# Designing a minibinder against UPF0125 protein ASQ50_07790

Target sequence: MQVEVAYARPDKQQIVAIEVPEGTTAIEAVKLSGITDIFPEIDPDATDMGVFGKVIKDPAGHELREGDRVELYRPLKIDPKQARLNRAKKKA

Starting binder sequence: SEEEEIEILKKLHRMEQQILLARYAIKEGKKISERELEQMRNVYSFVKTELSKWKAKGENEEIIEFLEYLLAFAKKIIKIVKERLEEQKAAQ

The two are predicted to dock like this:
């Protein structure tokens, strides 16, 4: 089956299309895609992820469907002071 | 509260990722589906609701500015996604 694995930050984005067996989990697809070679900040065993905006509770047990896109969420540490700094950057 | 601020910022960063991926898919000439439009409309609706809520509080200008940025960004991308879906249907 065909699935996609995706990650984005403001300066770089990627969507990787791969063919995987039926029963492939979200974590397995992330590892097979090689997206962590493109974005080394991602730990596939620790990163939150979703499918088209719906958070996956158990990525290791979540079996994908034909045409799914697994979206990896940025591993951000949120701090109110850092939010003020991020605002200045986003005005660009 | 600080906890509420952290939660909204996490969601907004994830929504920015979703908009960036939609834009990337279009720029790369990838085939897009109705799931892309549904995701972008859900982003727009959430951001619009949250913007009204945070403006009513009269606090945390950084969150308000981020919401305004995302609302404008999602609106632009929805228009492009709709146009691309119509083009794809006409070509079939």
């Amino acid at each position: 089956m065909q699935v996609e694995v995706a990650y984005a930050r403001p300066d770089k984005q990627q969507i990787v299309a791969i063919e995987v067996p039926e029963g492939t989990t979200a974590i397995e697809a992330v590892k097979l895609s090689g997206i962590t070679d493109i974005f080394p900040e991602i730990d596939p065993d620790a990163t939150d992820m979703g499918v088209f905006g719906k958070v996956i509770k158990d990525p290791a047990g979540h079996e994908l469907r034909e045409g799914d896109r697994v979206e990896l969420y940025r591993p951000l540490k949120i701090d109110p002071k850092q939010a003020r700094l991020n605002r200045a950057k986003k005005k660009a | 509260s600080e906890e509420e601020e952290i939660e909204i910022l996490k969601k907004l960063h994830r929504m920015e990722q979703q908009i960036l991926l939609a834009r990337y898919a279009i720029k790369e000439g990838k085939k897009i589906s109705e799931r892309e439009l549904e995701q972008m409309r859900n982003v727009y609706s959430f951001v619009k609701t949250e913007l009204s809520k945070w403006k009513a509080k009269g606090e945390n200008e950084e969150i308000i500015e981020f919401l305004e940025y995302l609302l404008a960004f999602a609106k632009k991308i929805i228009k492009i996604v709709k146009e691309r879906l119509e083009e794809q249907k006409a070509a079939q």

The target was UPF0125 protein ASQ50_07790 from Gammaproteobacteria, or possibly one domain of it. The binder's helix 1 lay across the target's strands and the loop from Tyr73 to Ile78. Helix 2 met the target's Phe52, Asp68, Arg69 and Glu71, and helix 3 reached its Arg87.

All structures and binding effects here came from prediction, not from laboratory tests. Each design added mutations to the working design, the best binder so far, and was compared with it.

## Around the target's Tyr73

The first design put methionine in place of Arg14, which lay against target Tyr73, and tryptophan in place of Ala25, which grazed target Ile15 and Arg69. Modeling suggested that the binder retained its affinity. Met14 still met Tyr73, and Trp25 covered target Glu4, Ile15 and Arg69, but the added surface brought no evident benefit.

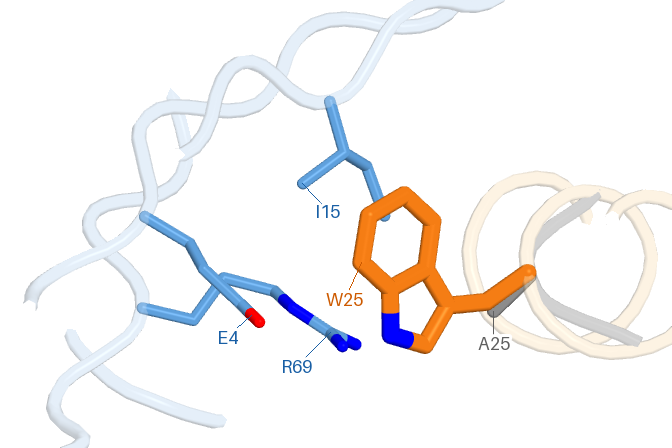
Tryptophan (orange) in place of Ala25 (gray), with target Glu4, Ile15 and Arg69 (blue). Here and below, any dashes link polar atoms that lie close in one sampled model; the description keeps to bonds found in a majority of the models.

Next came isoleucine alone in place of Arg14, the partner of target Tyr73. Predicted binding moved neither up nor down. Ile14 also rested on the ring, suggesting that this contact needed some bulk rather than a charge.

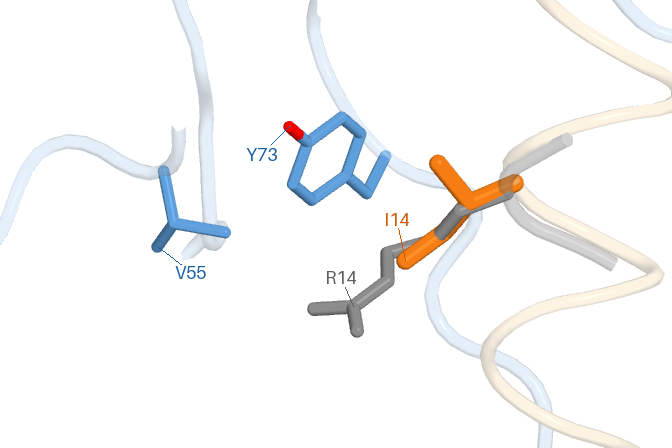
Isoleucine in place of Arg14, with target Val55 and Tyr73.

Alanine in place of Arg14, beside target Tyr73, was paired with aspartate in place of Gln39, which touched target Phe52 and hydrogen-bonded to Glu71. This was a large downgrade to predicted binding. Neither new residue held a steady contact, and binder Arg35 lost its salt bridge to target Asp68. Alanine was probably too short, and Glu71 may have repelled the aspartate, but the two effects could not be separated.

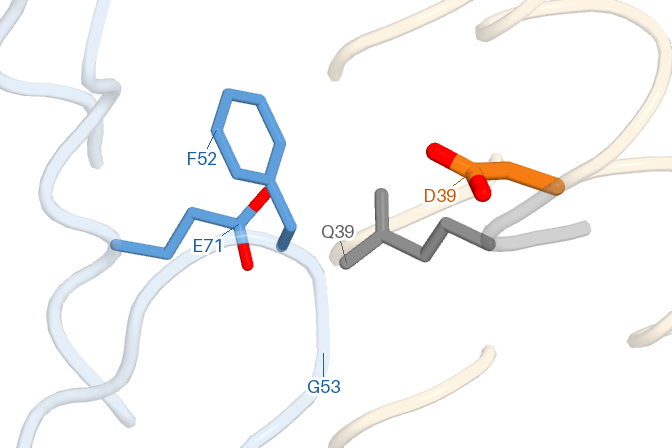
Aspartate in place of Gln39, with target Phe52, Gly53 and Glu71.

## The Arg87 flank and the strand face

Asparagine went in place of Glu65, which formed a salt bridge with target Arg87. The computed effect was negligible. Asn65 found no steady partner, and binder Glu62 also let go of Arg87, so these charge pairs seemed to contribute little.

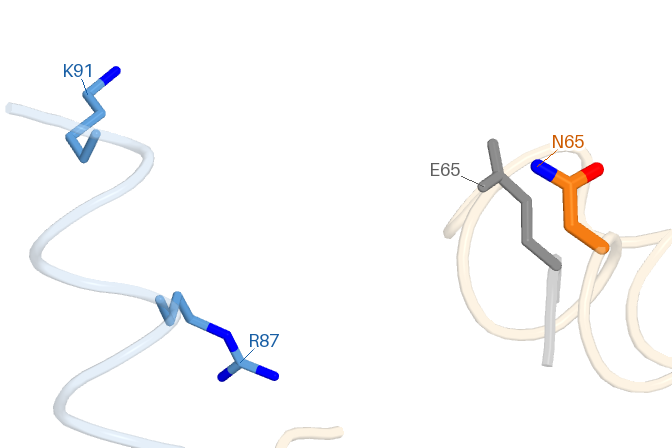
Asparagine in place of Glu65, with target Arg87 and Lys91.

Another design had arginine in place of Glu16, which skimmed target Pro10, and glutamine in place of Leu21, which sat on target Ala6, Ala8 and Ile15. It showed essentially unchanged predicted binding. Arg16 leaned on Pro10, while Gln21 met Ala6, Ala8 and Glu71 and hydrogen-bonded to the target's Leu72 backbone, perhaps offsetting lost hydrophobic contact.

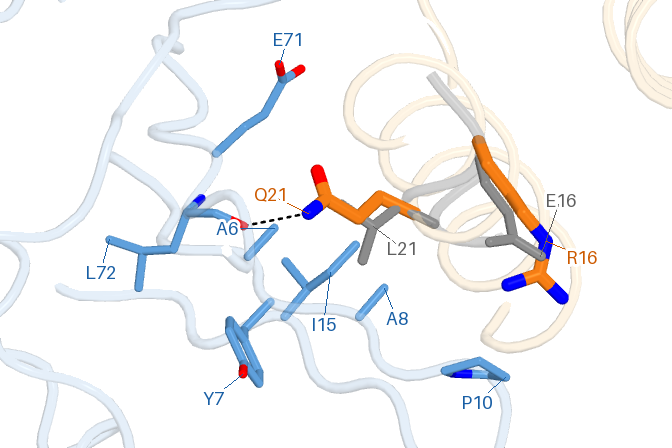
Glutamine in place of Leu21 and arginine in place of Glu16, with target Ala6, Ala8, Pro10 and Leu72.

Isoleucine in place of Lys30, which touched target Ile15, came with tyrosine in place of Arg35, which lay on target Phe52 and paired with Asp68. Modeling suggested that the binder lost affinity. Ile30 kept its contact, and Tyr35 met Phe52 and hydrogen-bonded to the target backbone there and at Gly53. The salt bridge and binder Gln39's contacts disappeared, however, and either loss could have mattered.

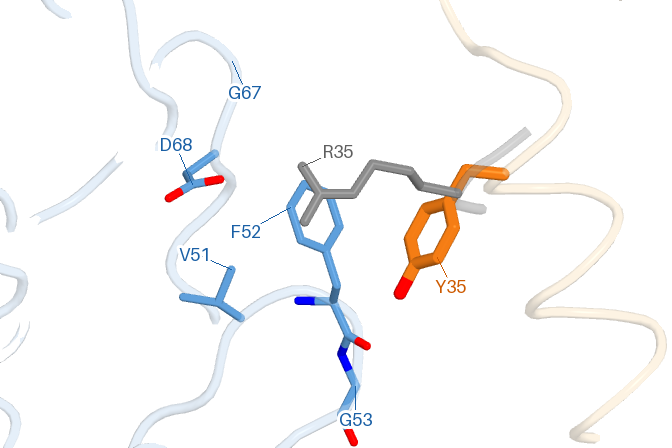
Tyrosine in place of Arg35, with target Phe52, Gly53 and Asp68.

Histidine was tried in place of Tyr24, which covered target Gln13, Gln14 and Ile15 and hydrogen-bonded to Gln14. Predicted binding stayed level. The smaller ring covered the same residues without the hydrogen bond, which therefore looked dispensable.

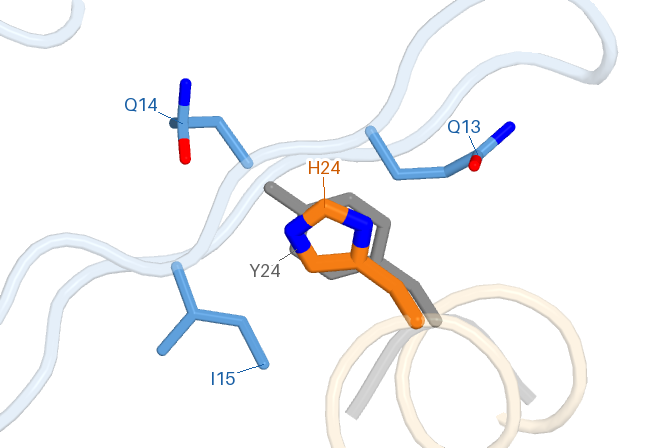
Histidine in place of Tyr24, with target Gln13, Gln14 and Ile15.

Tyrosine then went in place of Glu62, which paired with target Arg87 and hydrogen-bonded to the Arg84 backbone. The mutation was computed to be neutral. Tyr62 lay against target Ala83, Arg84 and Arg87, apparently an even trade of polar bonds for packing.

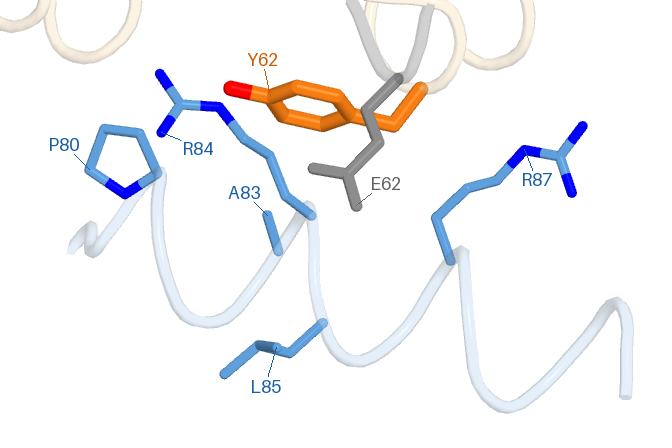
Tyrosine in place of Glu62, with target Ala83, Arg84 and Arg87.

## The target's loops and their neighbors

One design combined glutamate in place of His13, which rested on target Leu76, with isoleucine in place of Arg35, the partner of target Phe52 and Asp68. The predicted effect was strongly unfavorable. Glu13 formed a salt bridge with target Arg74 and touched Lys77 but left Leu76. Ile35 kept Phe52 but not Asp68, and binder Gln17 lost target Ala8. Either mutation could have been responsible.

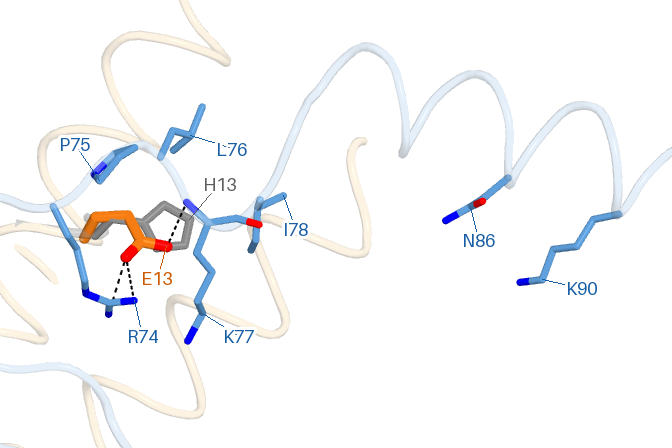
Glutamate in place of His13, with target Arg74, Leu76 and Lys77.

Glutamine in place of Glu65 revisited the salt bridge to target Arg87. This variant showed about the same predicted binding. Gln65 made no lasting contact, again suggesting that the bridge was optional.

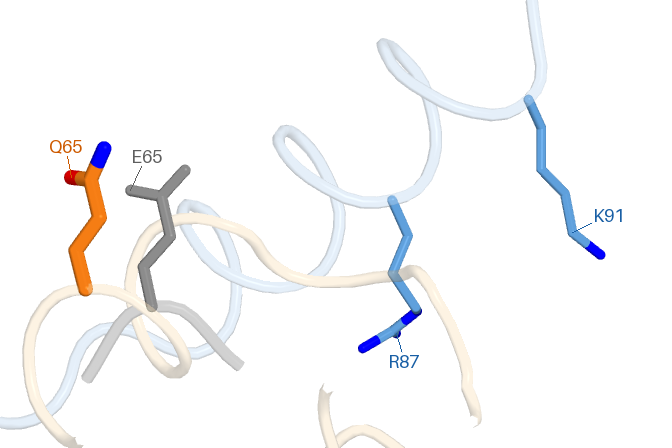
Glutamine in place of Glu65, with target Arg87 and Lys91.

Alanine in place of Leu21, which sat on target Ala6, Ala8 and Ile15, was combined with aspartate in place of Glu65, the partner of target Arg87. Modeling suggested that affinity was retained. Ala21 only brushed Ala8 and Ile15, and Asp65 had no steady partner. The contacts did not explain why losing so much packing was tolerated.

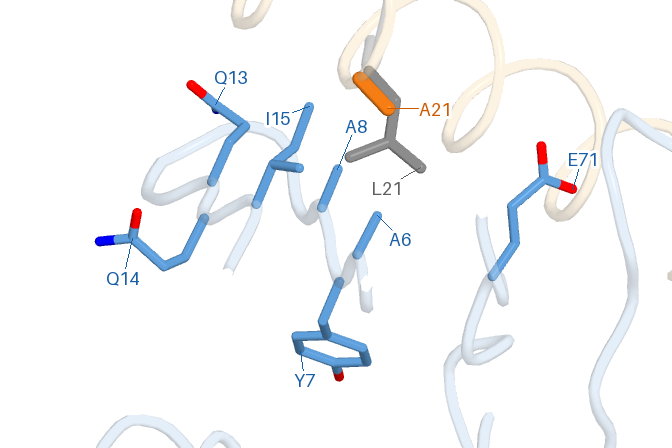
Alanine in place of Leu21, with target Ala6, Ala8 and Ile15.

Threonine alone went in place of Arg35, which engaged target Phe52 and Asp68. Predicted binding went down. Thr35 still touched Phe52, but the salt bridge vanished, as did binder Gln39's hydrogen bond to target Glu71. A short, neutral side chain apparently could not stand in for arginine's reach and charge.

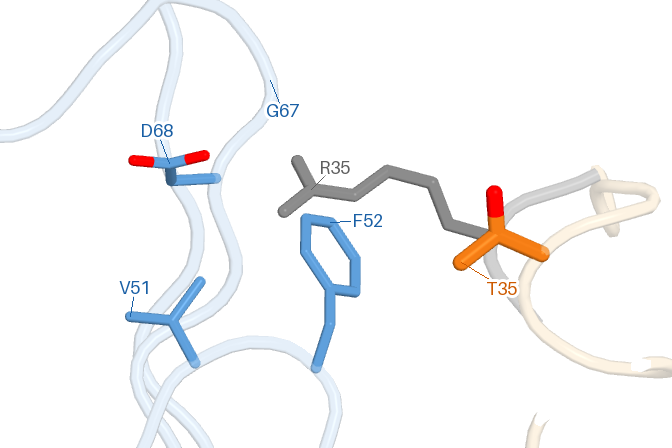
Threonine in place of Arg35, with target Phe52 and Asp68.

The next design put tryptophan in place of both Lys10, which grazed target Ile78, and Glu65, which paired with target Arg87. Together they were a downgrade to predicted binding. Trp10 settled on target Leu76, while Trp65 had no steady contact. Other Glu65 replacements had been tolerated, so bulk at one position or both was a likelier cause than the lost bridge.

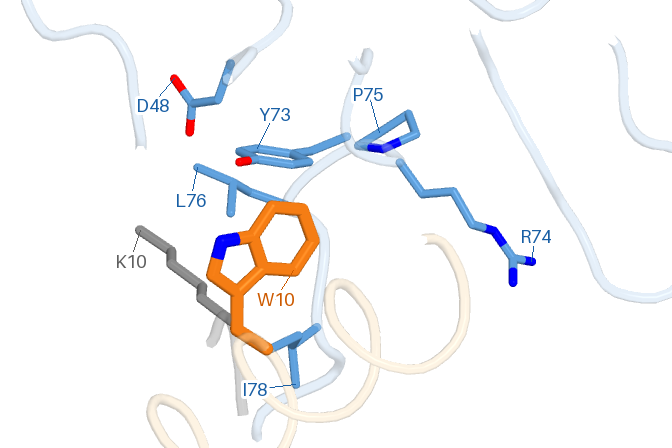
Tryptophan in place of Lys10, with target Leu76 and Ile78.

## Along helices 1 and 2

Phenylalanine in place of Tyr24, the ring over target Gln13, Gln14 and Ile15, came with histidine in place of Tyr69, which had no steady target contact. The pair had no appreciable computed effect. Phe24 kept the packing without the hydrogen bond, and His69 stayed unengaged, so a ring at position 24 again seemed sufficient.

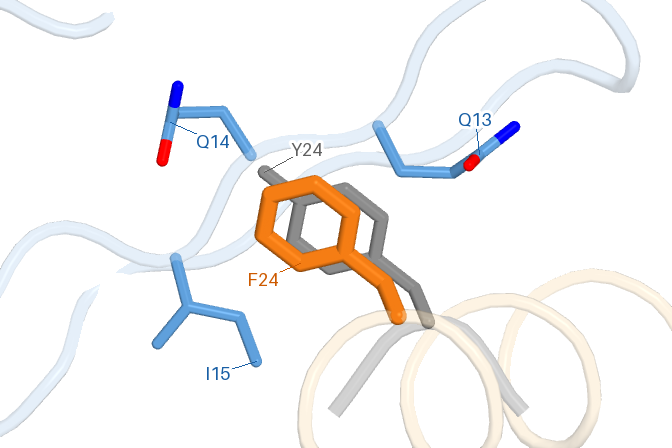
Phenylalanine in place of Tyr24, with target Gln13, Gln14 and Ile15.

Glutamate went in place of Ile6, which pressed on target Ile78, and arginine in place of Lys10, which grazed it. The variant showed similar predicted binding. Both new residues kept the old contacts, suggesting that this edge was undemanding.

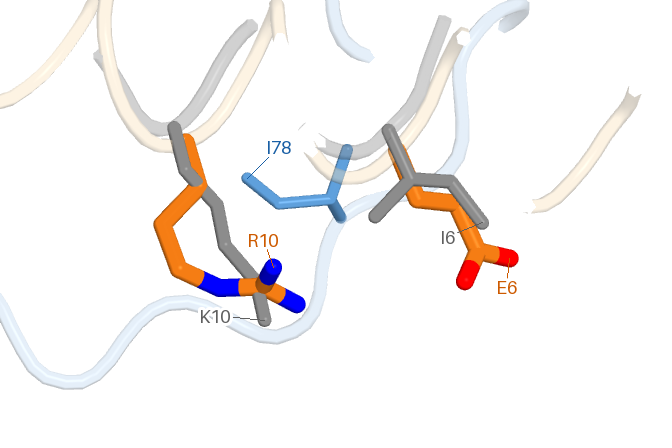
Glutamate in place of Ile6 and arginine in place of Lys10, with target Ile78.

Tyrosine was placed alone in place of Glu16, which skimmed target Pro10. Modeling suggested that the binder gained affinity, and this became the working design. Tyr16 lay against Pro10, and binder Leu21 picked up target Tyr7. Aromatic rings pack well on proline, which may explain a gain not seen in the earlier design containing Arg16.

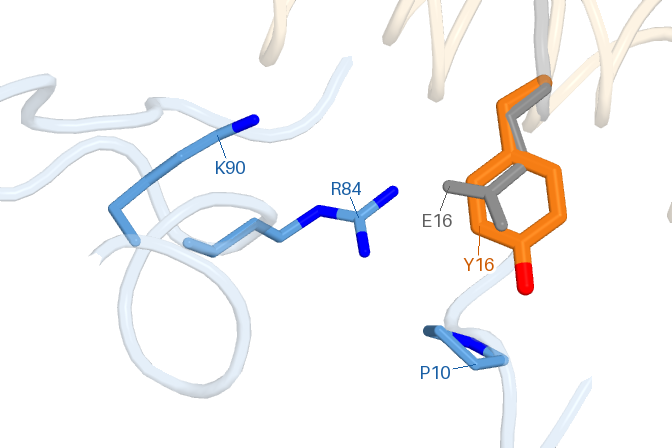
Tyrosine in place of Glu16, with target Pro10, Arg84 and Lys90.

With Tyr16 carried forward, tyrosine was tried alone in place of Arg35, still the partner of target Phe52 and Asp68. Predicted binding fell sharply. Tyr35 touched Phe52 and hydrogen-bonded to its backbone, while binder Gln39 slipped off that residue. Every replacement for Arg35 had kept Phe52 and lost Asp68, pointing to the salt bridge as the missing piece.

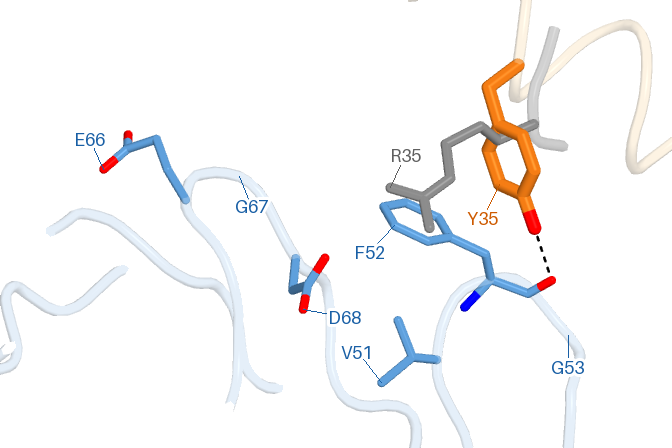
Tyrosine in place of Arg35, with target Phe52 and Asp68.

Isoleucine in place of Arg14, on target Tyr73, returned alongside valine in place of Glu36, which formed a salt bridge with target Arg69. The pair was an upgrade to predicted binding and entered the working design. Ile14 kept Tyr73, and Val36 gave up Arg69 for hydrophobic contact with target Phe52. Binder Lys10 gained target Leu76, while Tyr16 left Pro10, casting doubt on that contact's importance. Ile14 had been neutral earlier, which hinted at Val36 or the combination, but valine was never tested alone.

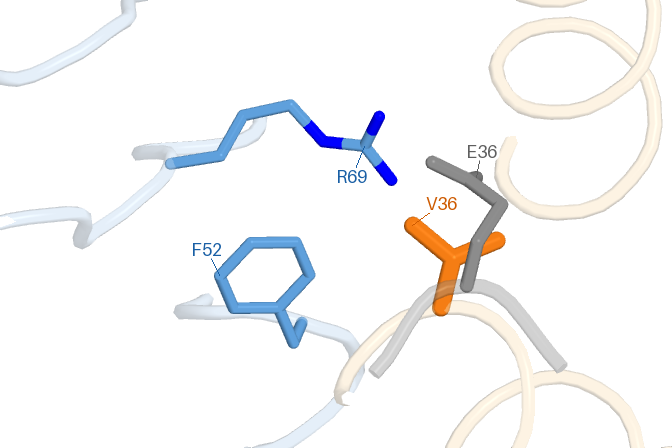
Valine in place of Glu36, with target Phe52 and Arg69.

Arginine went in place of Lys10, which now rested on target Leu76. The computed effect was negligible, and lysine stayed. Arg10 only brushed Leu76, so close contact there appeared unnecessary.

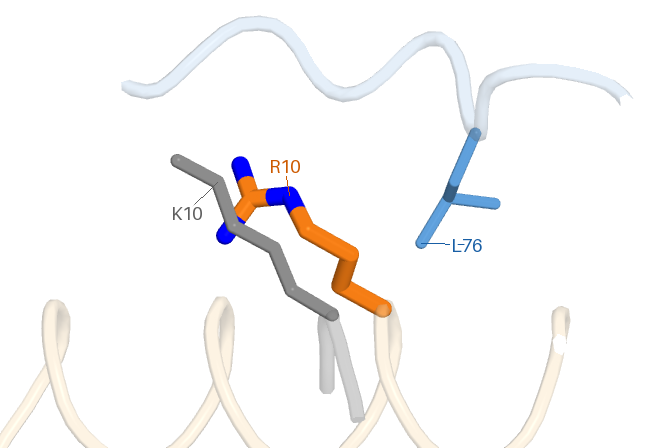
Arginine in place of Lys10, with target Leu76.

## What the target wants

The best design carried isoleucine in place of Arg14, tyrosine in place of Glu16 and valine in place of Glu36. It was predicted to bind far better than the start, with a confidently modeled interface.

Final binder sequence: SEEEEIEILKKLHIMYQQILLARYAIKEGKKISERVLEQMRNVYSFVKTELSKWKAKGENEEIIEFLEYLLAFAKKIIKIVKERLEEQKAAQ

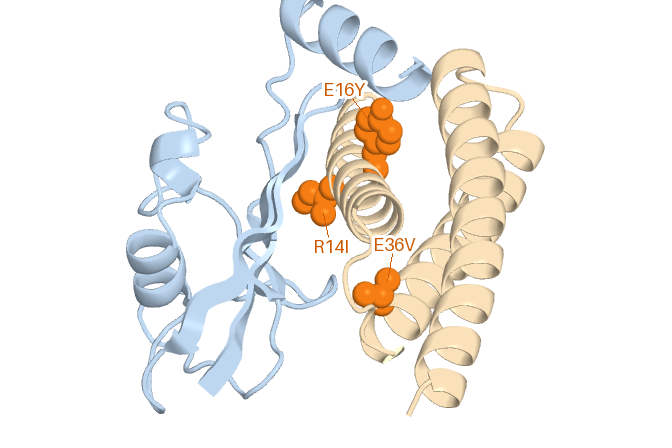
The final complex, with the target pale blue, the binder pale orange and the mutated side chains as orange spheres.

The predictions favored arginine at binder position 35, reaching target Asp68, and less certainly glutamine at 39, bonding to target Glu71, and a small hydrophobic residue at 36, against target Phe52. On helix 1 they favored tyrosine at 16, enough bulk at 14 to meet target Tyr73, and were content with any ring tried at 24. Binder His13 and Gln17 bonded to the target's Arg74 backbone in the best design, though neither was tested alone. Position 21 and the salt bridges to target Arg87 were forgiving.

The clearest thing to avoid was replacing Arg35. The predictions also disfavored alanine at 14 with aspartate at 39, glutamate at 13 with isoleucine at 35, and tryptophan at both 10 and 65, each tested only as a pair.